Client: The target is YhbQ, a small bacterial protein of the UPF0213 family, and the binder is an 86-residue minibinder.
Target sequence: MTPWFLYLIRTADNKLYTGITTDVERRYQQHQSGKGAKALRGKGELTLVFSAPVGDRSLALRAEYRVKQLTKRQKERLVAEGAGFAELLSSLQTPEIKSD
Starting binder sequence: EDYYYYFFLNEKKNELRVNAYVLDEKGKLMFFVFIYNKKTKKLRVKKAKGSKKLSKKVEKFVRENMEEFIEEYKKGRKQFYIKPKQ

The predicted pose of the binder on its target:
Amino acid sequence: MTPWFLYLIRTADNKLYTGITTDVERRYQQHQSGKGAKALRGKGELTLVFSAPVGDRSLALRAEYRVKQLTKRQKERLVAEGAGFAELLSSLQTPEIKSD
Amino acid sequence: EDYYYYFFLNEKKNELRVNAYVLDEKGKLMFFVFIYNKKTKKLRVKKAKGSKKLSKKVEKFVRENMEEFIEEYKKGRKQFYIKPKQ
């Protein structure tokens, strides 16, 4: 079973687009060819700069929402460090399981 | 056993960062970060979130596949996944 992924695409004007998909390579190709998200059409060259598996669709939607609320600088940290995403994802999965 | 491995590679100067994600058959996600030094050709663990046993197994798996990751990365491929074997 293939999980849902969260990814970041950098546009030619140096903005970061957040998306989710079950097939990152195919979705990225759709964006590059102008057949993907409307927000990415006409934005020039697109570069895949981050990708990570999330889990089921529900968790992926929650992760997408959280990442879209990040500032540009916070998104750049995800690209540069990677580990920050895993911590974000962990915070979405476990609030009810721990009791302190 | 039936782990799904996903890797995303980024280059930073003389190093390749390997973000390694491991999914079991129930969809439980574990993750690790490795740094490969292109000059010394050594792999080190920067971060591990999972059992120590799994961390060692993933590290071995990355070492065994690192040459292929590097060759494909030179061709522009930044993501890799390996499905479980029977």
């Amino acid at each position: 079973m293939t999980p849902w992924f969260l990814y970041l695409i950098r546009t030619a004007d140096n903005k970061l687009y957040t998306g989710i998909t079950t097939d990152v390579e195919r979705r990225y190709q759709q964006h590059q060819s102008g057949k993907g998200a409307k927000a990415l059409r006409g934005k020039g060259e697109l570069t895949l700069v981050f990708s990570a598996p999330v889990g089921d669709r529900s968790l992926a939607l929650r992760a997408e929402y959280r990442v879209k609320q990040l500032t540009k600088r916070q998104k750049e940290r995800l690209v540069a460090e990677g580990a920050g995403f895993a911590e974000l994802l962990s915070s979405l999965q476990t609030p009810e399981i721990k009791s302190d | 056993e039936d782990y799904y491995y996903y890797f995303f590679l980024n280059e930073k100067k003389n190093e390749l960062r390997v973000n390694a994600y491991v999914l079991d058959e129930k969809g439980k996600l574990m993750f690790f970060v490795f740094i490969y030094n292109k000059k010394t050709k050594k792999l080190r663990v920067k971060k591990a979130k999972g059992s120590k046993k799994l961390s060692k197994k993933v590290e071995k798996f990355v070492r065994e596949n690192m040459e292929e990751f590097i060759e494909e990365y030179k061709k522009g491929r930044k993501q890799f996944y390996i499905k479980p074997k029977q």
Where on the target does the binder sit?

Consultant: On a largely apolar face. The target offers Pro3 and Phe5, a strand running from Leu48 to Pro53, and a helical region with a loop around Glu81 to Ala83. In the starting model, binder Tyr6 and Phe8 lie along the strand, Tyr21 covers Ala52 and Pro53, Arg17 reaches the backbone of Ala80 and Glu81, and Lys78 reaches the backbone of Leu48. Both the structures and the direction of every binding change are computed predictions, and no measurement has confirmed them.

Client: The first step is Y4E + F31N. Is the predicted effect on affinity positive, negative or null?

Consultant: Negative, by a large margin, so the start remains the incumbent. Tyr4 on strand 1 packs against target Pro3, and Phe31 on strand 3 against target Ala86. The variant has no reliable modelled pose, so its new contacts can't be read. Plausibly, a charged Glu and a polar Asn suit these apolar neighbours poorly; the step doesn't separate the two.

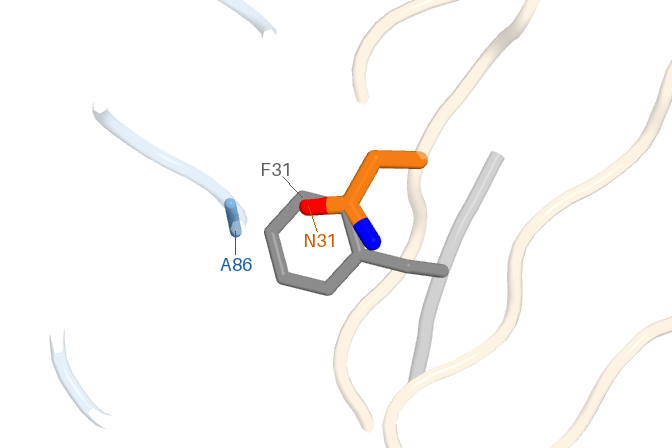
Close-up of F31N, with the old side chain in gray, the new one in orange and target Ala86 in blue. The close-ups each come from a single predicted structure, whose polar contacts are dashed; the text follows the consensus of the predictions, so the two can differ.

Client: Next is Y4F + Y6Q. Does it gain or lose predicted affinity compared with the incumbent?

Consultant: It is predicted to lose affinity, and the incumbent stays. Tyr6, on strand 1, touches target Phe5, Ser51, Ala52 and Pro53 and hydrogen-bonds to Ser51. The model doesn't settle on a pose for the variant. Gln has no aromatic ring to lay on that surface, which may contribute, but Y4F changes at the same time.

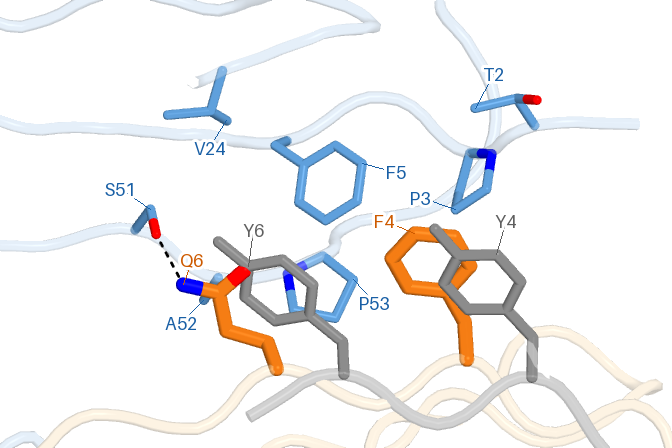
Close-up of Y4F and Y6Q, with target Pro3, Phe5, Ser51, Ala52 and Pro53 among the residues drawn.

Client: Then Y4R + F8I + N19G. Is the association predicted to weaken or strengthen?

Consultant: It is predicted to weaken, so nothing is carried forward. Phe8, on strand 1, packs along target Leu48, Val49, Phe50 and Ser51, while Asn19, on strand 2, only grazes Glu81 and Gly82. The variant's placement is uncertain. One possible factor is that Ile gives up Phe8's flat aromatic ring, though any of the three substitutions could matter.

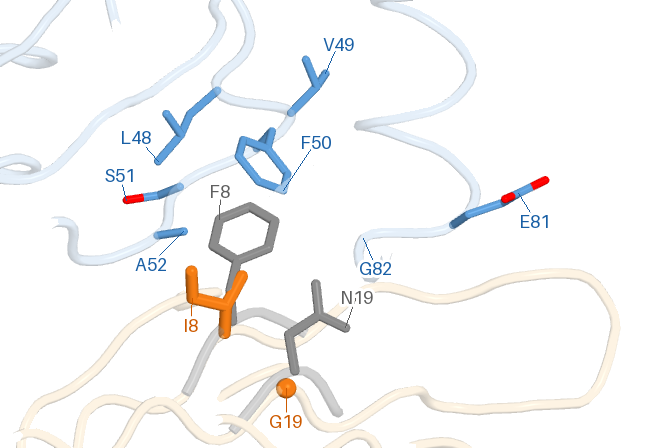
Close-up of F8I and N19G, laid onto the earlier design's pose, with target Leu48 to Ala52, Glu81 and Gly82.

Client: What about F8Y + F31W: positive, negative or null for predicted affinity?

Consultant: Negative, and strongly so; the incumbent stands. Both positions keep an aromatic ring, yet the contacts of Phe8 with the target strand and of Phe31 with target Ala86 can't be confirmed in the variant. Tyr adds a polar hydroxyl where Phe8 meets mostly apolar residues, and Trp is bulkier than Phe. Either could be unwelcome.

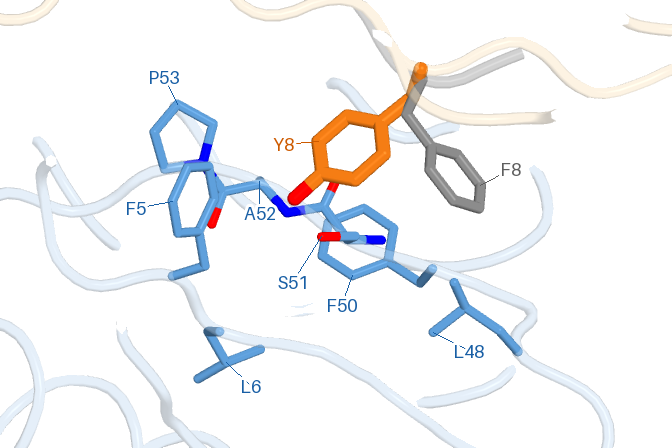
Close-up of F8Y, laid onto the earlier design's pose, with target Leu48, Phe50, Ser51 and Ala52 among the residues drawn.

Client: The next step is F8I + F31A + K49I. Does it gain or lose predicted affinity?

Consultant: It is predicted to lose a great deal, and the incumbent is unchanged. The step removes two aromatic rings that touch the target, at positions 8 and 31. Lys49 is in a loop with no steady target contact. The model gives no dependable pose; less aromatic surface is a reasonable suspect, but the step can't say which substitution costs most.

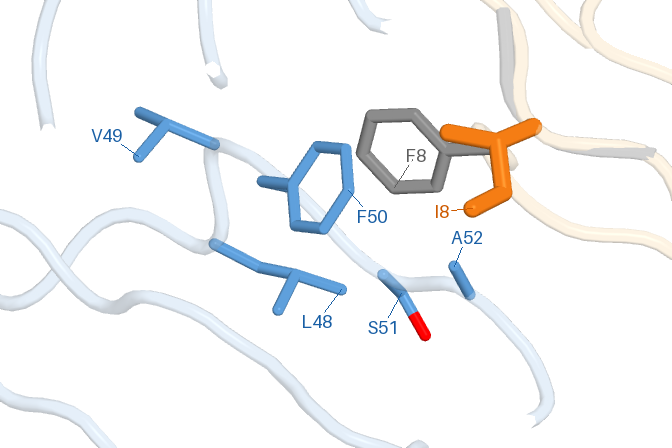
Close-up of F8I, laid onto the earlier design's pose, with target Leu48, Val49, Phe50, Ser51 and Ala52.

Client: Now L29A + K78I. Weaker or stronger association?

Consultant: Weaker, according to the prediction, so the incumbent stays. The side chain of Lys78, in a loop, hydrogen-bonds to the backbone of target Leu48. Leu29, on strand 3, lightly touches Pro53 and Leu89. The variant's pose is unclear, but Ile has no polar group to replace the lysine's hydrogen bond. L29A may also contribute.

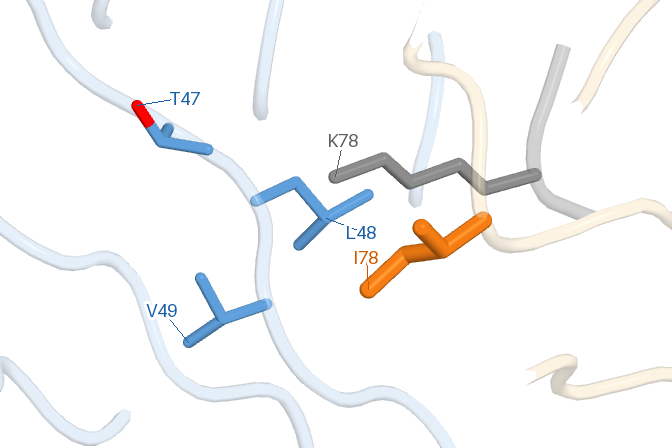
Close-up of K78I, with target Thr47, Leu48 and Val49.

Client: And N10L + R77K?

Consultant: The predicted effect is null: affinity is roughly conserved, and the incumbent is kept. Leu10, on strand 1, brushes target Val49 and Val79 just as Asn10 does, and residue 77, in a loop, has no steady target contact before or after. Arg17 gains a hydrogen bond to the backbone of Val79, without a visible benefit overall.

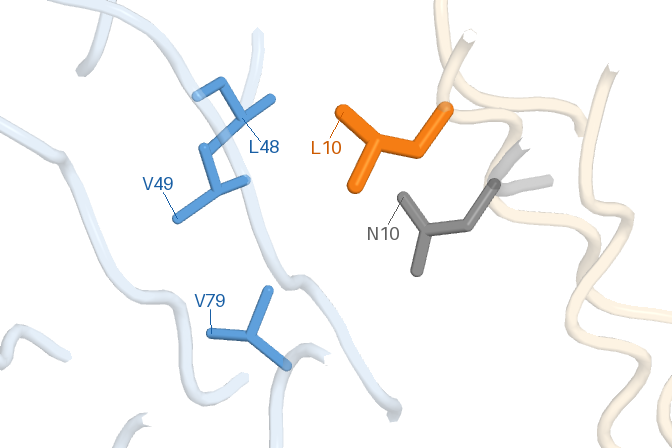
Close-up of N10L, with target Leu48, Val49 and Val79.

Client: Does N10A + R17K gain or lose predicted affinity?

Consultant: It is expected to lose affinity, so it is dropped. Arg17, on strand 2, packs on target Glu81 and hydrogen-bonds to the backbone of Ala80 and Glu81. Lys keeps the positive charge, but the variant has no trustworthy pose to show what it touches. The contacts therefore don't explain the loss, nor which substitution causes it.

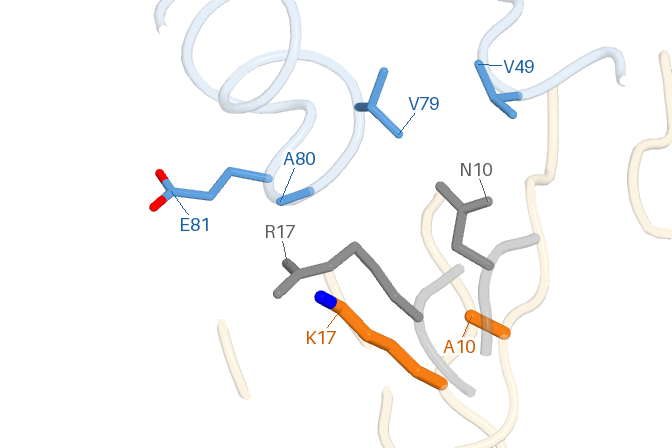
Close-up of N10A and R17K, with target Val49, Val79, Ala80 and Glu81.

Client: The next step is F31H + K47R. Is the association predicted to weaken or strengthen?

Consultant: To strengthen, by a large margin. The variant becomes the incumbent, so His31 and Arg47 are carried forward. His31 packs on target Gly82 instead of Ala86. Arg47, on strand 4, still packs on Ala83 and adds a salt bridge with Glu87, a natural pairing of opposite charges. Leu29 also packs on Pro53. The salt bridge probably helps, but the two substitutions aren't tested apart.

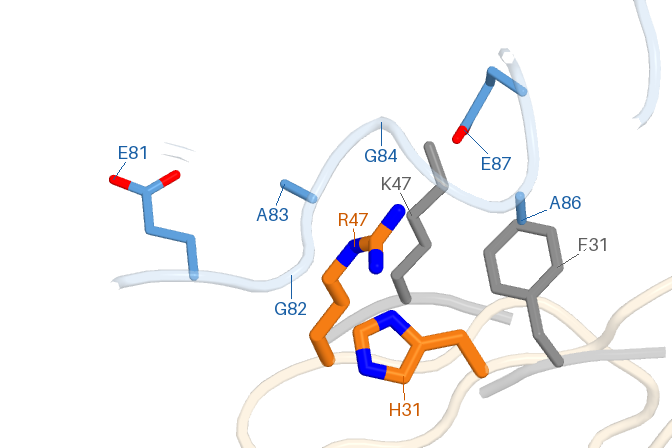
Close-up of F31H and K47R, with target Glu81, Gly82, Ala83, Gly84, Ala86 and Glu87.

Client: From there, L23M + K78H: positive, negative or null?

Consultant: Strongly negative, by prediction; the incumbent holds. On strand 2, Leu23 packs on target Pro3, whereas Met23 moves to Pro53 and Val54. His78 only grazes Leu48, where Lys78 hydrogen-bonds to its backbone. Leu29 and Tyr81 also lose contacts with Pro53 and Pro3. The lost hydrogen bond may matter, but the step mixes both changes.

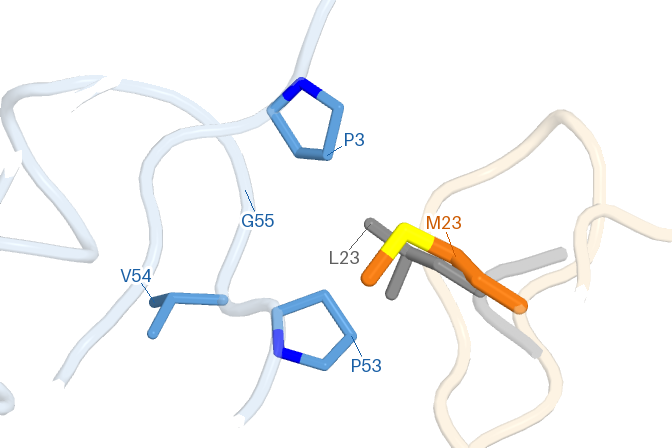
Close-up of L23M, with target Pro3, Pro53, Val54 and Gly55.

Client: N19R + R47Y is next. Gain or loss of predicted affinity?

Consultant: A large predicted loss, so Asn19 and Arg47 stay. The variant's pose can't be trusted. Tyr is uncharged at neutral pH and cannot replace Arg47's salt bridge with target Glu87, a likely part of the cost. N19R places a positive charge near Glu81, so charge alone gives no reason for it to hurt.

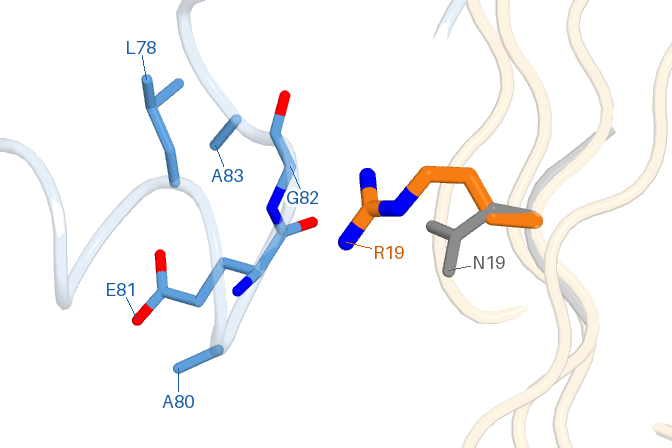
Close-up of N19R, laid onto the earlier design's pose, with target Leu78, Ala80, Glu81, Gly82 and Ala83.

Client: Does R17I + R77K weaken or strengthen the predicted association?

Consultant: It strengthens it, and Ile17 and Lys77 join the incumbent. The contacts don't plainly explain why. Ile17 only skims target Ala80 and Glu81, losing Arg17's hydrogen bond, and Tyr6 loses its hydrogen bond to Ser51. In return, Tyr6 packs on Pro3, Asn19 packs on Glu81, and His31 hydrogen-bonds to the backbone of Glu81. Residue 77 touches nothing steadily, so R17I is the likelier source, though it isn't isolated.

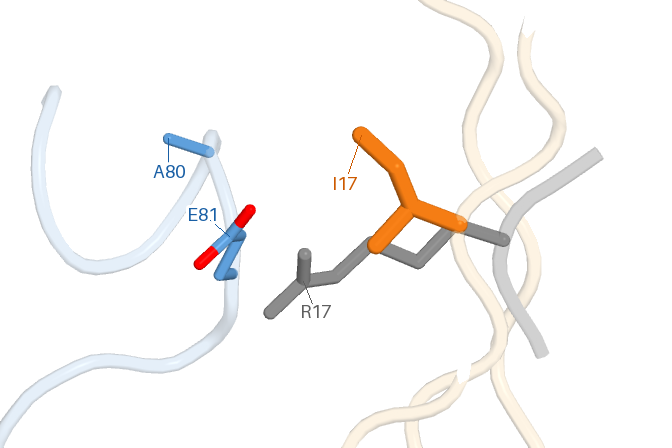
Close-up of R17I, with target Ala80 and Glu81.

Client: Next, F8Y + N19R. What is the predicted effect?

Consultant: Negative, and large; the incumbent remains. Phe8 still packs along target Leu48 to Ser51, and Asn19 now packs on Glu81, but neither contact can be confirmed in the variant. Tyr's added hydroxyl may again sit poorly against this mostly apolar strand. The share due to N19R is unknown.

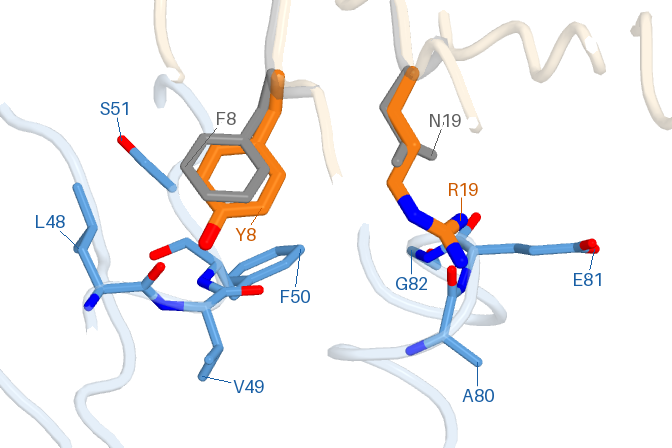
Close-up of F8Y and N19R, laid onto the earlier design's pose, with target Leu48 to Ser51 and Ala80 to Gly82.

Client: How about Y21W + Q79N + Y81K?

Consultant: It is predicted to gain affinity, and all three substitutions are carried forward. On strand 2, Tyr21 packs on target Ala52 and Pro53; Trp21 covers those and also Phe50, Gly82 and Phe85. On strand 5, Asn79 and Lys81 make lighter contacts than Gln79 and Tyr81 do, and Gln79's hydrogen bond to Ser51 goes. Trp's larger aromatic surface is the probable benefit, though the three changes arrive together.

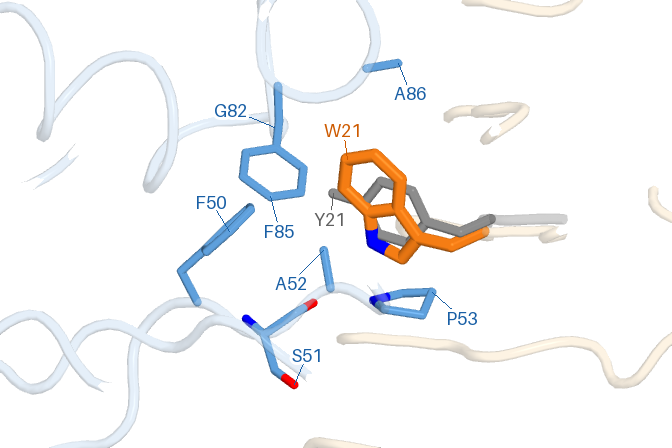
Close-up of Y21W, with target Phe50, Ala52, Pro53, Gly82 and Phe85 among the residues drawn.

Client: Now L23M + K26A + K46E. Weaker or stronger?

Consultant: Weaker, by prediction, so the incumbent stays. Lys46, on strand 4, forms a salt bridge with target Glu81. Glu46 loses it and puts like charge near like, a probable penalty. Met23 again trades Pro3 for Pro53 and Val54, and Lys26 has no steady contact. New backbone hydrogen bonds from residues 78 and 79 to Glu25 don't compensate.

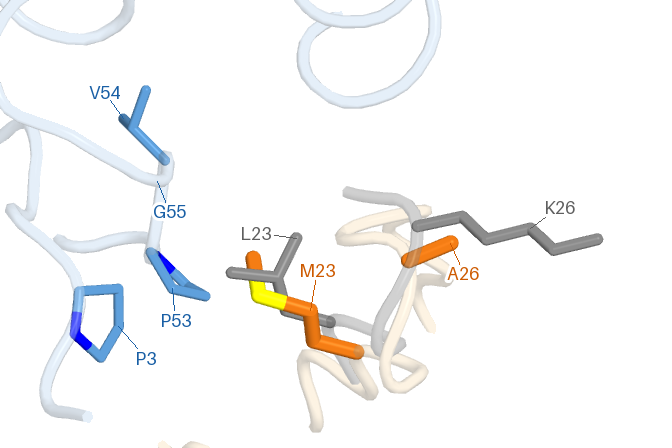
Close-up of L23M and K26A, with target Pro3, Pro53, Val54 and Gly55.

Client: Then I17K + I70L: positive, negative or null?

Consultant: Negative for predicted affinity; Ile17 and Ile70 stay. Lys17 gains a hydrogen bond to the backbone of target Ala80 but gives up Ile17's packing on Glu81. Elsewhere, Asn10 and His31 lose hydrogen bonds to the backbone of Val79 and Glu81, and Trp21 loses Gly82. The new bond apparently doesn't repay those losses. Residue 70, on the helix, has no steady target contact.

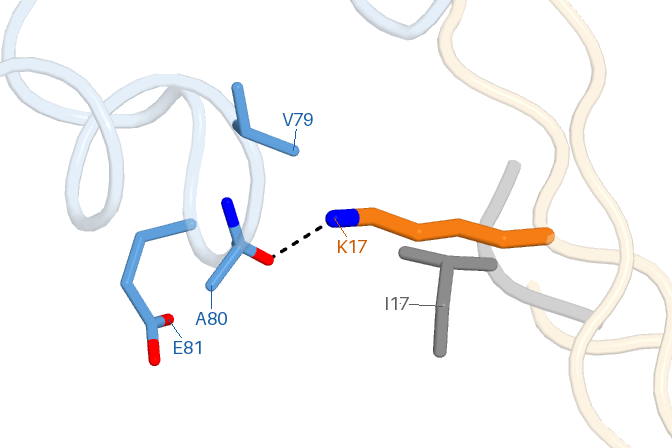
Close-up of I17K, with target Val79, Ala80 and Glu81.

Client: Does Y6V + F8L + L29Y gain or lose predicted affinity?

Consultant: It loses heavily in the prediction, and the incumbent is kept. The binder shifts on the target. Val6 and Leu8 hold no steady contact, whereas Tyr6 and Phe8 together cover Pro3, Phe5, Pro53 and Leu48 to Ser51. Tyr29 reaches Pro3, Pro53 and Val54 but leaves Phe85, Ala86 and Leu89. Losing two aromatic rings is a likely factor, with no way to rank the three.

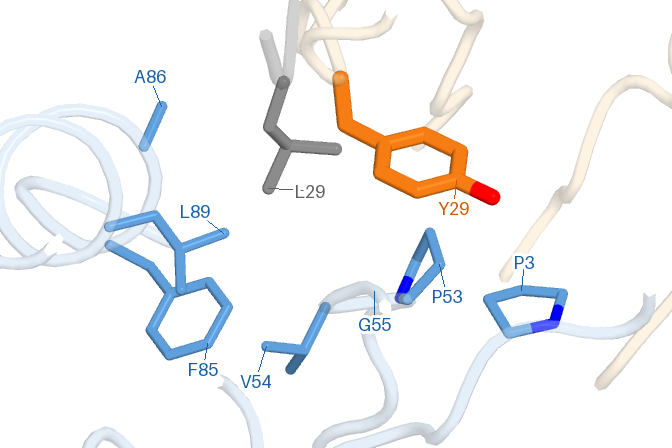
Close-up of L29Y, with target Pro3, Pro53, Val54, Gly55, Phe85, Ala86 and Leu89.

Client: And L23N + K78A?

Consultant: The association is predicted to weaken greatly, so the incumbent stands. Asn23 loses Leu23's contact with target Pro3, and polar Asn is a poorer match for that apolar spot. Ala78 cannot make the lysine side chain's hydrogen bond to the backbone of Leu48; its own backbone bonds to Glu25 instead. Both changes may contribute.

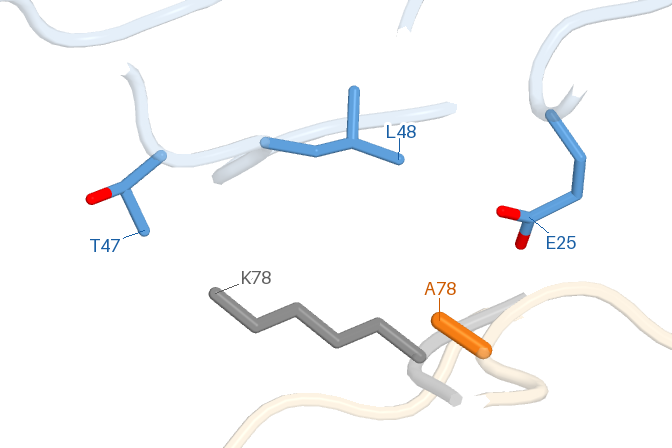
Close-up of K78A, with target Glu25, Thr47 and Leu48.

Client: One more step: F8L + K81R. What is its predicted effect?

Consultant: Strongly negative; the incumbent is retained. Leu8 packs only on target Phe50, while Phe8 also covers Leu48, Val49 and Ser51. Arg81 gains a hydrogen bond to Thr2, yet the salt bridge to Glu87 and Lys78's bond to Leu48 disappear. The smaller, non-aromatic Leu is a plausible cause, with K81R untested alone.

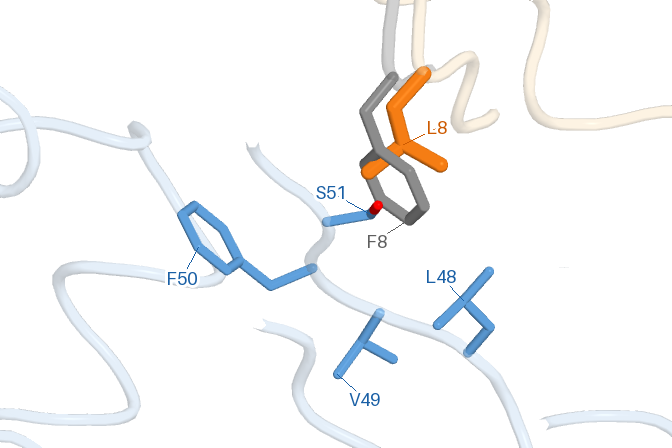
Close-up of F8L, with target Leu48, Val49, Phe50 and Ser51.

Client: Which design ends up best?

Consultant: The incumbent from Y21W + Q79N + Y81K, which also carries F31H, K47R, R17I and R77K. It is predicted to bind far better than the start, with a confident modelled interface. Whether it really binds is unknown.
Final binder sequence: EDYYYYFFLNEKKNELIVNAWVLDEKGKLMHFVFIYNKKTKKLRVKRAKGSKKLSKKVEKFVRENMEEFIEEYKKGKKNFKIKPKQ

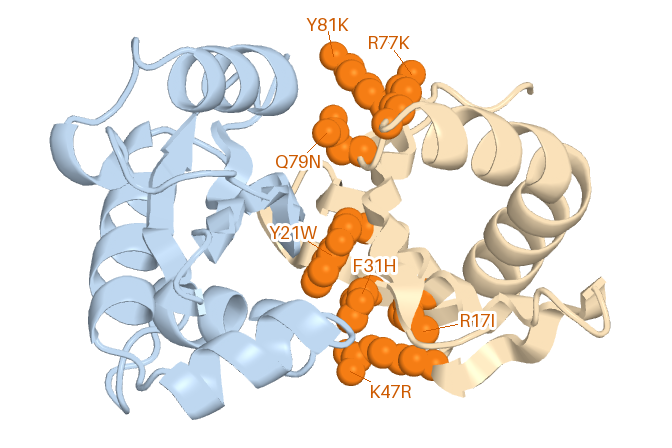
The whole final complex, with the target in pale blue, the binder in pale orange and the side chains that differ from the start as orange spheres.

Client: So what does this target want from a binder?

Consultant: The predictions favor aromatic side chains along the target strand: Phe8 over Leu48 to Ser51, Tyr6 beside Pro3, Phe5 and Pro53, and Trp21 reaching from Phe50 to Phe85. Tyr, Ile and Leu at position 8 all appear in losing steps, as do Gln and Val at position 6. Leu suits position 23, against Pro3, and position 29, against Pro53, Phe85, Ala86 and Leu89.

Around the acidic residues, they favor positive charge at the right spots: Lys46 toward Glu81 and Arg47 toward Glu87. Charge isn't a general remedy, since Ile17 does better than Arg or Lys in the steps tried. His31 suits the loop near Gly82, and Lys78 should stay to reach the backbone of Leu48; Ile, His and Ala there all come with losses.

Avoid trimming the aromatic residues, adding negative charge opposite Glu81, or replacing Asn19 with Gly or Arg. These remain leanings, because every step combines substitutions and none is tested alone.